# A nanobody against PqqA binding protein

The nanobody covers a surface of PqqA binding protein where hydrophobic side chains from neighboring helices lie beside a short loop, with acidic residues along the rim.

Target sequence: MAGPRHISVSEASRPVLPRHAKLKYDETREVWVILAPERVLAPDEIAVEVLQLCNGERSVGDVSDQLAAKYAAPREAILTDVIAMLQDLADKGFLTEAREKTS

Starting nanobody: EVQLVESGGGVVQPGRSLRLSCAASGFLLSLYTMHWVRQAPGKGLEWIGNINVRGNTDYNPSLKSLVTISRDDSTNTLYLQMNSLRAEDTAIYYCAREKLGFGTFDFDYWGKGTLVTVSS

Predicted complex (target, then binder):
């Protein structure tokens, strides 16, 4: 058993959910959830969009750029809030940094 | 910079109606669940209600028939309509932004409040 360590989230981070956590749509309740072995988290609607963009290849900056453009919202405000949300998730053990490829 | 500025408070006679405004700047109000909270003199905070990203509202059951929360996305402004005001509605009224993510009632920004005084 090995879980990822808590990470410090920055604009350059390329976050992804760890392998044992899944963002899934609960069709019965018509809500999105994060499923993990012993608990379920309920993200708000914008948090779902953030997590859907966190594919391990996009930086937090890239995620924030896309959301700011989509909503015509101030980019720096989006970035600050996205970092705070992702840091909270990382502190709970439900976020990791994509592994850097070296070959 | 994120700011919330309430306005519309003042002295009002019992039985009258009043609409409070909360002007938001530095963020797009429609992307967050927004709340109204009040504090009567010498009392704790009392939650009034909220409006979520989809525009759906939820209210404190004891106030539900007396209040309406709305927002105007074109002006980035949140509103609280209060009807049939009573002396017990005298309070400082705050708008508050719910933090993005997973926490309900986890507020990251508050306004400075606007005072409503209901006097006979």
């Amino acid at each position: 058993m090995a879980g990822p360590r808590h990470i410090s989230v920055s604009e350059a981070s390329r976050p992804v959910l760890p392998r044992h956590a899944k963002l899934k749509y609960d069709e019965t309740r018509e809500v999105w959830v994060i499923l993990a072995p012993e608990r379920v988290l309920a993200p708000d609607e914008i948090a779902v969009e953030v997590l859907q963009l966190c594919n391990g290849e996009r930086s937090v900056g890239d995620v924030s750029d896309q959301l700011a453009a989509k909503y015509a919202a101030p980019r720096e405000a989006i970035l600050t809030d996205v970092i705070a949300m992702l840091q909270d998730l990382a502190d709970k053990g439900f976020l990791t940094e994509a592994r850097e490829k070296t070959s | 910079e994120v700011q919330l500025v309430e306005s519309g408070g003042g002295v009002v006679q019992p039985g009258r109606s009043l609409r409070l405004s909360c002007a938001a700047s530095g963020f797009l109000l429609s992307l967050y669940t927004m709340h109204w909270v009040r504090q009567a003199p010498g009392k704790g905070l009392e939650w009034i209600g909220n409006i979520n990203v989809r525009g759906n509202t939820d209210y404190n059951p004891s106030l539900k028939s007396l209040v309406t929360i709305s927002r105007d996305d074109s002006t980035n402004t949140l509103y609280l309509q209060m009807n049939s005001l009573r002396a017990e509605d005298t309070a400082i009224y705050y708008c508050a932004r719910e933090k993005l993510g997973f926490g309900t009632f986890d507020f990251d920004y508050w306004g400075k409040g606007t005072l409503v005084t209901v006097s006979s």

Numbering is sequential along each chain and follows no antibody scheme. Every structure and outcome here is a prediction, with no affinity measurement behind it. Each trial is compared with the parent, the best design so far, and its changes carry forward only if it becomes the new parent.

## CDR3 and the hydrophobic patch

Trial 1. The binder's Phe102, in CDR3, rests against target Ile34, Pro43, Met85 and Leu89. What does F102L do?

Prediction: The modelled interaction gets weaker. Leucine keeps target Pro43 and Leu89 and adds Leu41, but loses Ile34 and Met85. The smaller side chain may cover this patch less fully. In CDR1, Leu28 also loses target Tyr71, and Leu31 loses target Ile46.

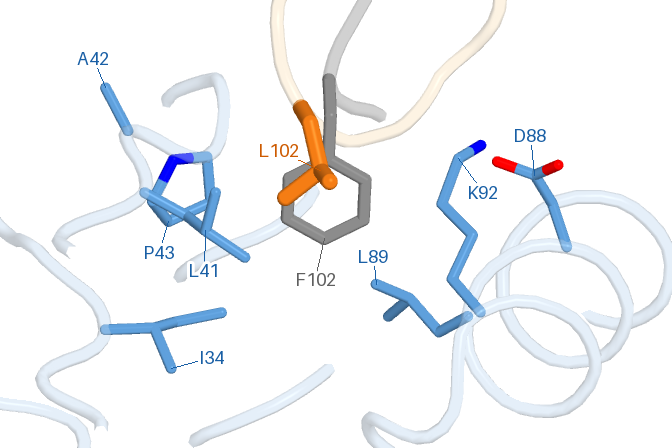
F102L near target Ile34, Leu41, Pro43 and Leu89, with the old side chain gray, the new one orange and target residues blue. Only one of the repeated predictions is pictured each time, with dashes for its possible hydrogen bonds; the text goes by what most predictions agree on, which may be fewer bonds.

Trial 2. The binder's Leu31 touches target Ile46 and Tyr71, Gly101 hydrogen-bonds through its backbone to target Asp44, and Phe102 covers the hydrophobic patch. How does L31S+G101I+F102V fare?

Prediction: It ranks far lower, and no reliable binding pose emerges. Shrinking two hydrophobic side chains may cost packing, while isoleucine may crowd the backbone bonds, but these effects cannot be separated.

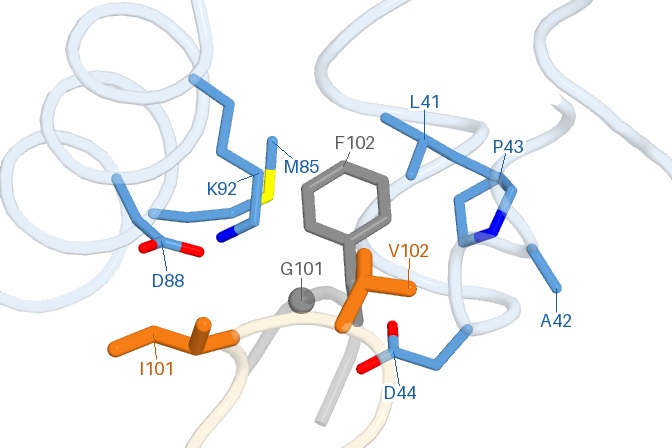
F102V and G101I laid onto the parent's pose, near target Pro43, Asp44 and Met85.

Trial 3. The binder's Leu28 lies against target Tyr71 and Ala73, while Gly101 bonds to target Asp44. What follows from L28V+G101K?

Prediction: The pair is predicted to weaken binding greatly, leaving the nanobody's placement uncertain. Lysine might seem suited to an acidic neighbor, but this position may need glycine's small size and backbone freedom. The shorter valine could also contribute.

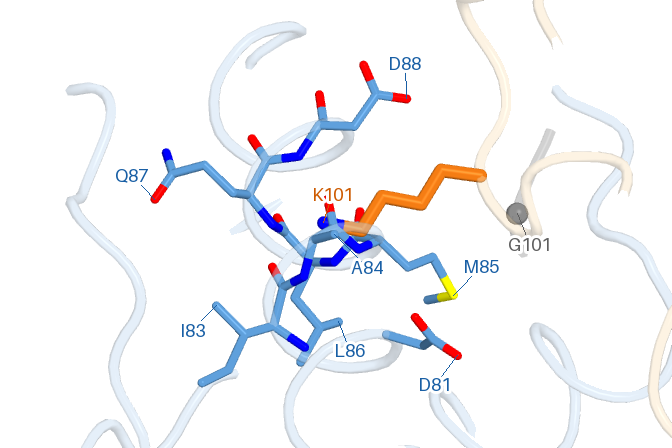
G101K overlaid on the parent's pose, with target Asp81, Met85 and Asp88.

## CDR1 and the helical rim

Trial 4. The binder's Tyr32 leans on target Asp81 and hydrogen-bonds to it. What is the effect of Y32H?

Prediction: The design ranks higher and becomes the parent. His32 only grazes target Asp81, while Val53 in CDR2 gains contact with target Ile46. Perhaps the smaller ring lets the loops settle differently, and the lost hydrogen bond is worth little in competition with water.

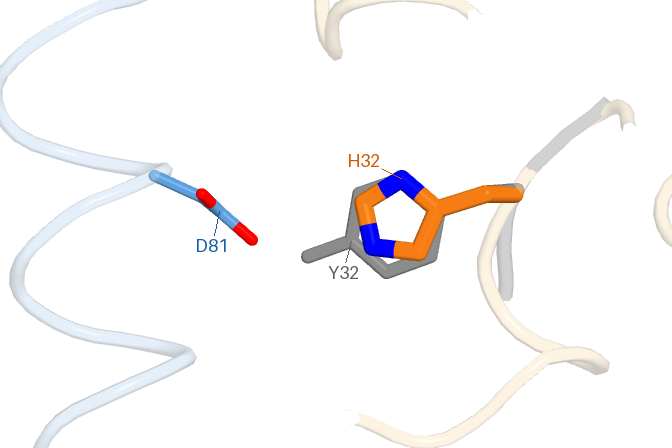
Y32H beside target Asp81.

Trial 5. In this parent, Leu31 contacts target Tyr71, and Gly101 still bonds to target Asp44. What happens with L31R+G101D?

Prediction: The combination is computed to be strongly unfavorable, with no dependable pose. Asp101 would put a negative charge near target Asp44, and Arg31 would bring charge to a hydrophobic contact. Either could be responsible.

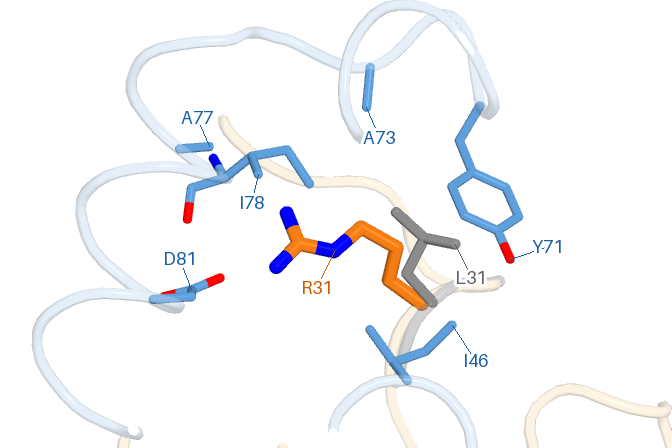
L31R placed on the parent's pose, near target Ile46, Tyr71 and Ile78.

Trial 6. Leu31 meets target Tyr71, and the binder's Arg54, in CDR2, forms a salt bridge with target Glu45. How does L31V+R54Y compare?

Prediction: The modelled interaction gets much weaker, and the complex is too uncertain to assign contacts. Tyrosine cannot replace arginine's positive charge, and valine has less reach than leucine, so both changes plausibly cost something.

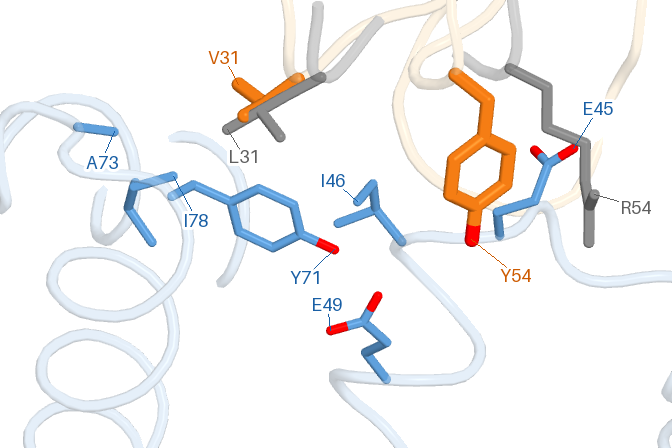
L31V and R54Y with target Glu45, Ile46 and Tyr71.

## The helical pocket and adjoining loop

Trial 7. The binder's Leu100 nestles among target Ile46, Ala47, Asp81, Val82 and Met85, while Leu31 touches target Tyr71. What does L31H+L100S do?

Prediction: This variant is predicted to bind far more weakly and has no well-defined pose. A small, polar serine would probably leave the largely hydrophobic pocket unfilled, though histidine may share the blame.

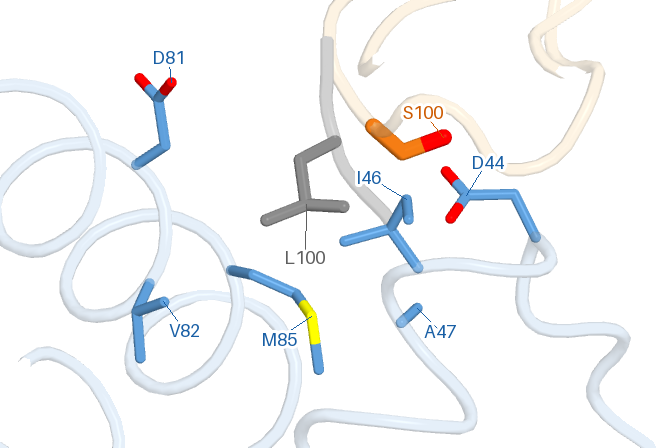
L100S superimposed on the parent's pose, among target Ile46, Ala47, Val82 and Met85.

Trial 8. In CDR3, Arg97 makes a salt bridge with target Asp81, Lys99 brushes target Asp44, and Leu100 occupies the pocket. Where does R97K+K99Y+L100I rank?

Prediction: It ranks far lower, without a trustworthy pose. Even similar residues differ in shape: lysine lacks arginine's flat hydrogen-bonding group, and isoleucine branches closer to the backbone than leucine. Those differences, or the charge lost at position 99, may account for the drop.

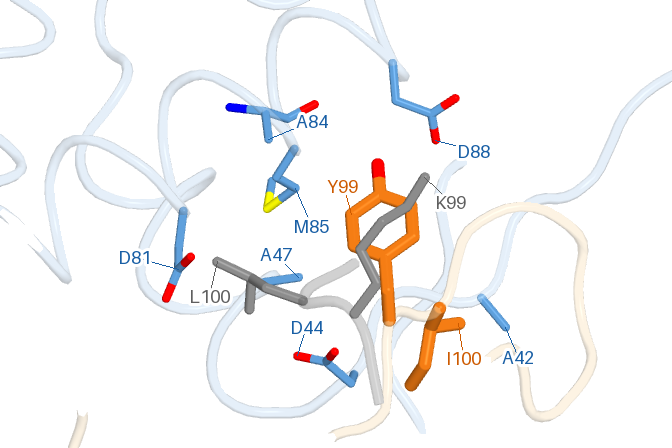
L100I and K99Y laid onto the parent's pose, near target Asp44, Asp81 and Met85.

Trial 9. The binder's His32 grazes target Asp81, while Gly103 and Thr104 make no lasting target contact. What comes of H32Y+G103Y+T104S?

Prediction: Together they are predicted to weaken binding sharply. Tyr32 regains its hydrogen bond to target Asp81, and Tyr103 meets target Asp44. However, Val53 shifts from target Ile46 to Glu45, and Phe102 loses target Met85. The added rim contacts seem to come at the expense of hydrophobic packing.

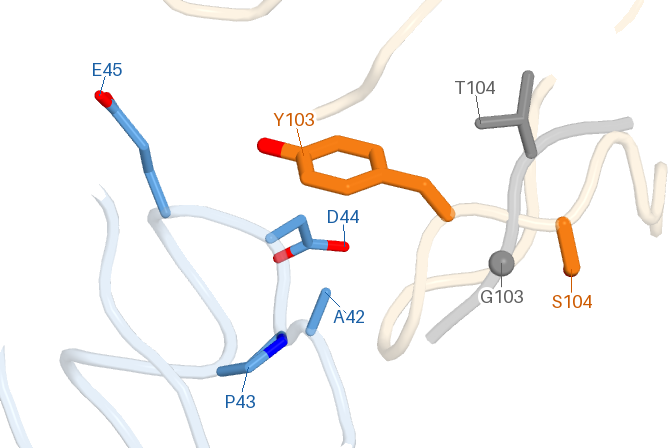
G103Y and T104S beside target Ala42, Pro43, Asp44 and Glu45.

Trial 10. Val53 touches target Ile46, Phe102 contacts target Ile34, Pro43, Leu51, Met85 and Leu89, and Gly103 has no steady partner. How does V53A+F102L+G103N fare?

Prediction: The modelled interaction gets stronger, and all three changes carry forward. Asn103 hydrogen-bonds to the backbone of target Ala42 and Pro43 and rests against Asp44. Leu102 meets target Leu41, Pro43, Leu89 and Lys92, while Ala53 scarcely reaches target Ile46. Since F102L alone ranks lower in trial 1, its value may depend on its neighbors, perhaps on asparagine fastening the target's loop.

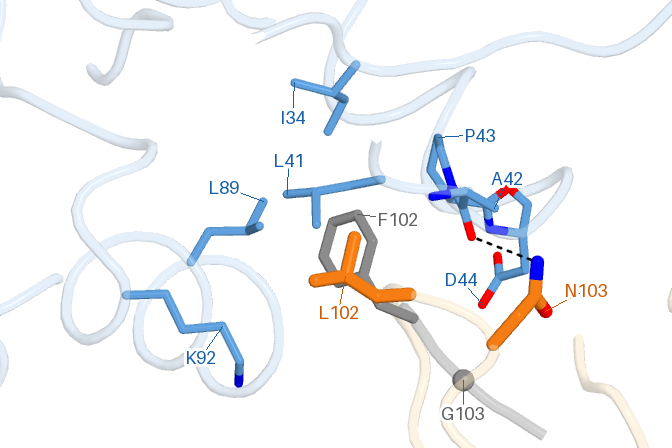
F102L and G103N with target Leu41, Ala42, Pro43, Asp44, Leu89 and Lys92.

Trial 11. Leu28 now touches target Ala73, Arg97 pairs with target Asp81, and Leu102 holds its new contacts. What does L28I+R97Q+L102F do?

Prediction: The set is computed to be highly unfavorable, and no clear pose results. Neutral glutamine cannot keep the salt bridge, which is a plausible cause, although the other changes may matter too.

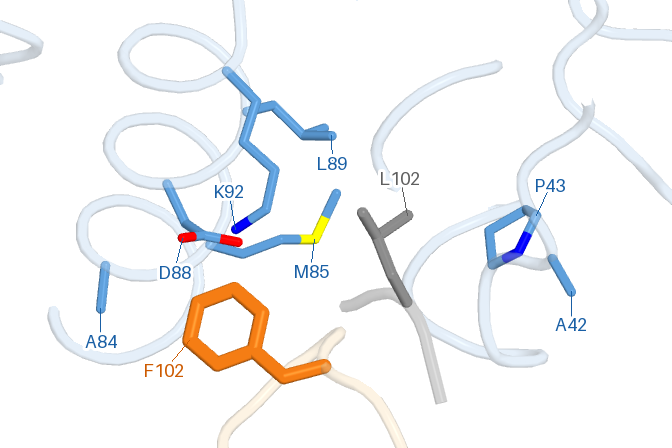
L102F overlaid on the parent's pose, near target Pro43, Met85, Leu89 and Lys92.

Trial 12. With Leu28 against target Ala73, Leu102 on the hydrophobic patch and Asn103 bonded to the target's loop, what follows from L28I+L102W+N103Y?

Prediction: The design is predicted to bind much more weakly, and its contacts cannot be read reliably. Adjacent bulky rings may crowd the loop, and tyrosine cannot reproduce the bonding geometry of asparagine's short amide.

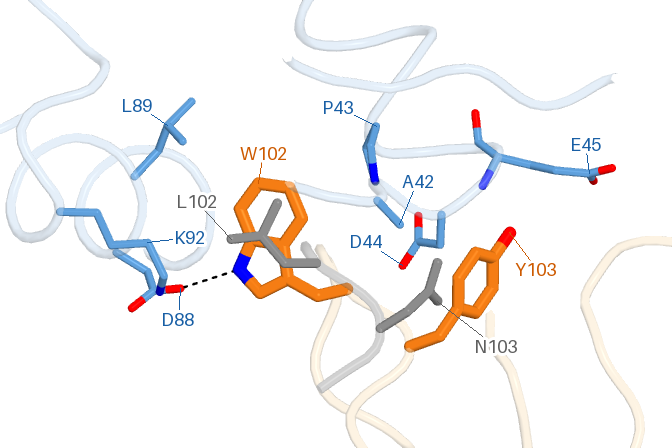
L102W and N103Y near target Ala42, Pro43, Asp44 and Leu89.

Trial 13. The binder's Glu98, in CDR3, has no persistent contact with the target. What is the effect of E98Q?

Prediction: It ranks lower. Gln98 just brushes target Asp44, while Asn103 loses its bonds to target Ala42 and Pro43 and its contact with Asp44. Removing a negative charge near an acidic surface sounds helpful, but here it appears to unsettle CDR3.

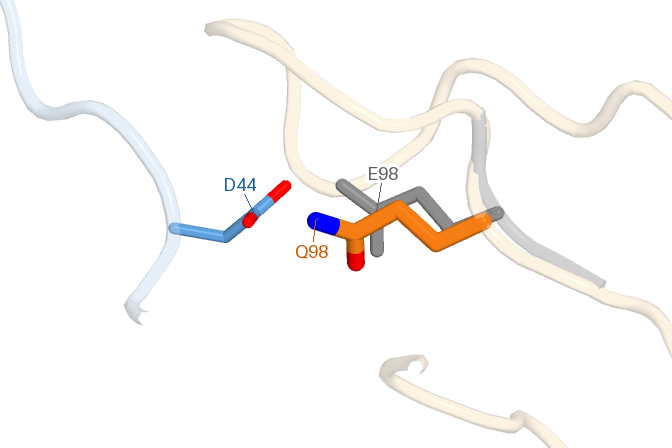
E98Q beside target Asp44.

Trial 14. Leu100 still sits among target Ile46, Ala47, Asp81, Val82 and Met85. What happens with L100N?

Prediction: This single change is predicted to weaken binding greatly, leaving no credible pose. Asparagine resembles leucine in outline, but burying its amide means giving up bonds to water. As with serine in trial 7, polarity probably suits this pocket poorly.

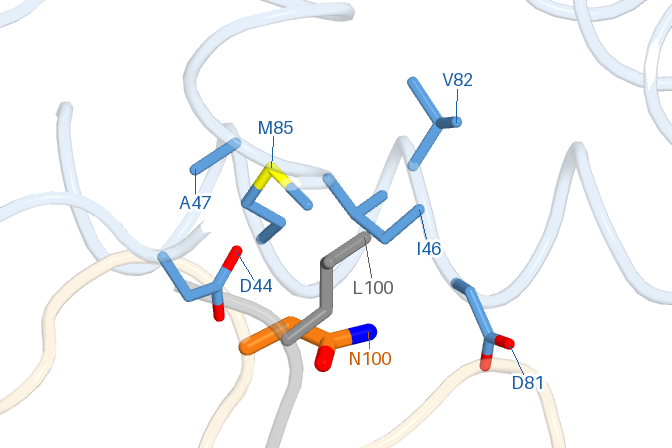
L100N among target Ile46, Ala47, Val82 and Met85.

Trial 15. Gly101 bonds to target Asp44, and Leu102 contacts target Leu41, Pro43, Leu89 and Lys92. How does G101T+L102D compare?

Prediction: The modelled interaction gets far weaker, and the docking is uncertain. Threonine may obstruct the close approach of the backbones, while aspartate puts a charge on a mostly nonpolar patch.

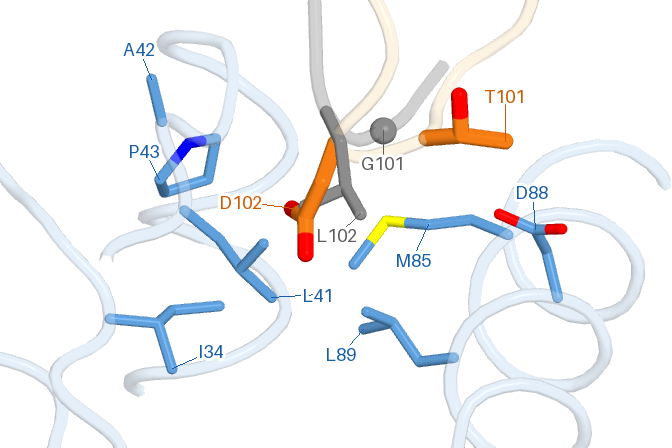
L102D and G101T placed on the parent's pose, near target Leu41, Pro43, Asp88 and Leu89.

## The acidic edge

Trial 16. The binder's Arg54 lies along target Glu45 and forms a salt bridge with it. What does R54W do?

Prediction: It ranks far lower. Tryptophan still touches target Glu45, the binder's Asn52 joins it there, and the binder's Asp108 no longer sits near the like charge of target Asp81. These apparently fail to compensate for the salt bridge, suggesting that position 54 needs charge more than bulk.

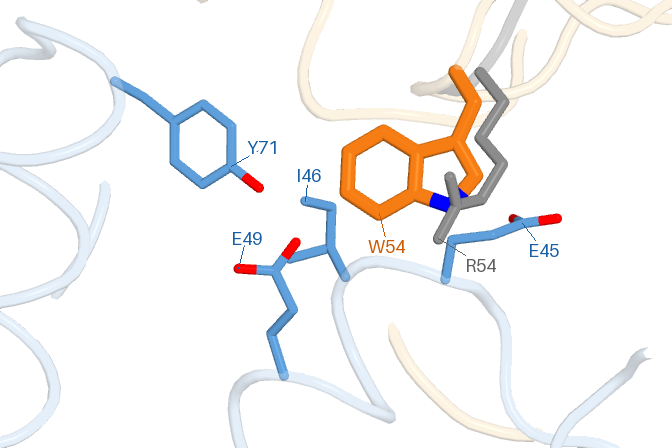
R54W with target Glu45, Ile46, Glu49 and Tyr71.

Trial 17. In this parent, Leu31 contacts target Ile46 and Tyr71, and Arg54 pairs with target Glu45. What comes of L31D+R54G?

Prediction: The pair is computed to be very unfavorable and yields no settled pose. It removes a hydrophobic side chain and the salt-bridging arginine, and the more negative binder may be repelled by this acidic edge.

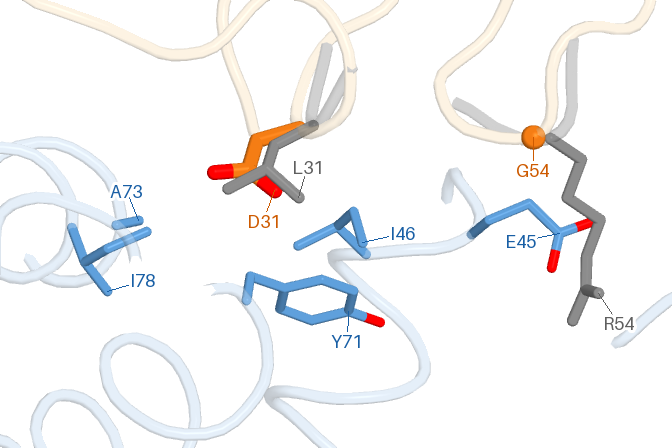
L31D and R54G superimposed on the parent's pose, near target Glu45, Ile46 and Tyr71.

Trial 18. Neither Glu98 nor Phe105 in the binder's CDR3 steadily touches the target. How does E98Q+F105M fare?

Prediction: The variant is predicted to bind more tightly and becomes the parent. Gln98 grazes target Asp44, Asn52 gains contact with target Glu45, and Asn103 now bonds to target Ala42 backbone to backbone. E98Q alone ranks lower on the same parent, so F105M makes the difference in this pairing. Met105 has no steady target contact to explain this, though it may alter how CDR3 folds.

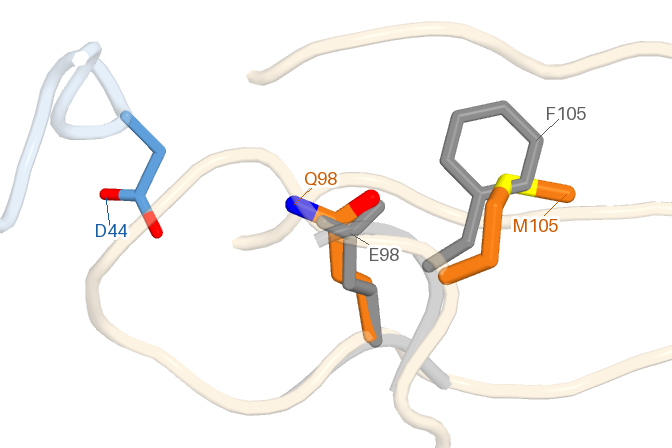
E98Q and F105M with target Asp44.

## The whole interface

The best design overall comes from trial 18. It carries Y32H+V53A+E98Q+F102L+G103N+F105M, ranks far higher than the start and has a confidently predicted interface.

Final nanobody: EVQLVESGGGVVQPGRSLRLSCAASGFLLSLHTMHWVRQAPGKGLEWIGNINARGNTDYNPSLKSLVTISRDDSTNTLYLQMNSLRAEDTAIYYCARQKLGLNTMDFDYWGKGTLVTVSS

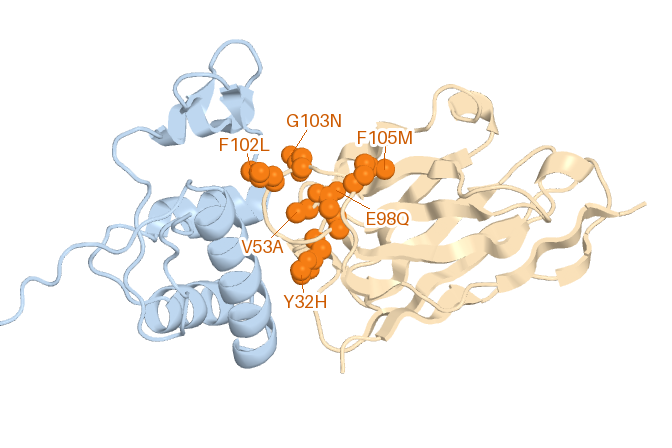
The final complex, with the target pale blue, the binder pale orange and side chains that differ from the start as orange spheres.

The predictions favor a hydrophobic CDR3 core held by backbone hydrogen bonds. Leu100 fills the pocket around target Ile46, Val82 and Met85. Gly101 and Asn103 grip the target's loop from Ala42 to Asp44, and Leu102 covers the adjoining patch, though leucine there is favored only alongside other changes.

Around that core, the favored design keeps Arg54 opposite target Glu45, with Asn52 hydrogen-bonding to the same acid, and Arg97 opposite target Asp81. Leu28 and Leu31 provide nonpolar packing, and histidine is preferred to tyrosine at position 32. The evidence is most direct for positions 32, 54 and 100, since 28, 31, 97 and 101 never change alone.

The predictions argue against polar residues at 100 and against trading the charge at 54 for an aromatic ring. More tentatively, they discourage any side chain at 101 and tyrosine at 103. They favor Gln98 only together with Met105, so even positions with little target contact are best judged in combination.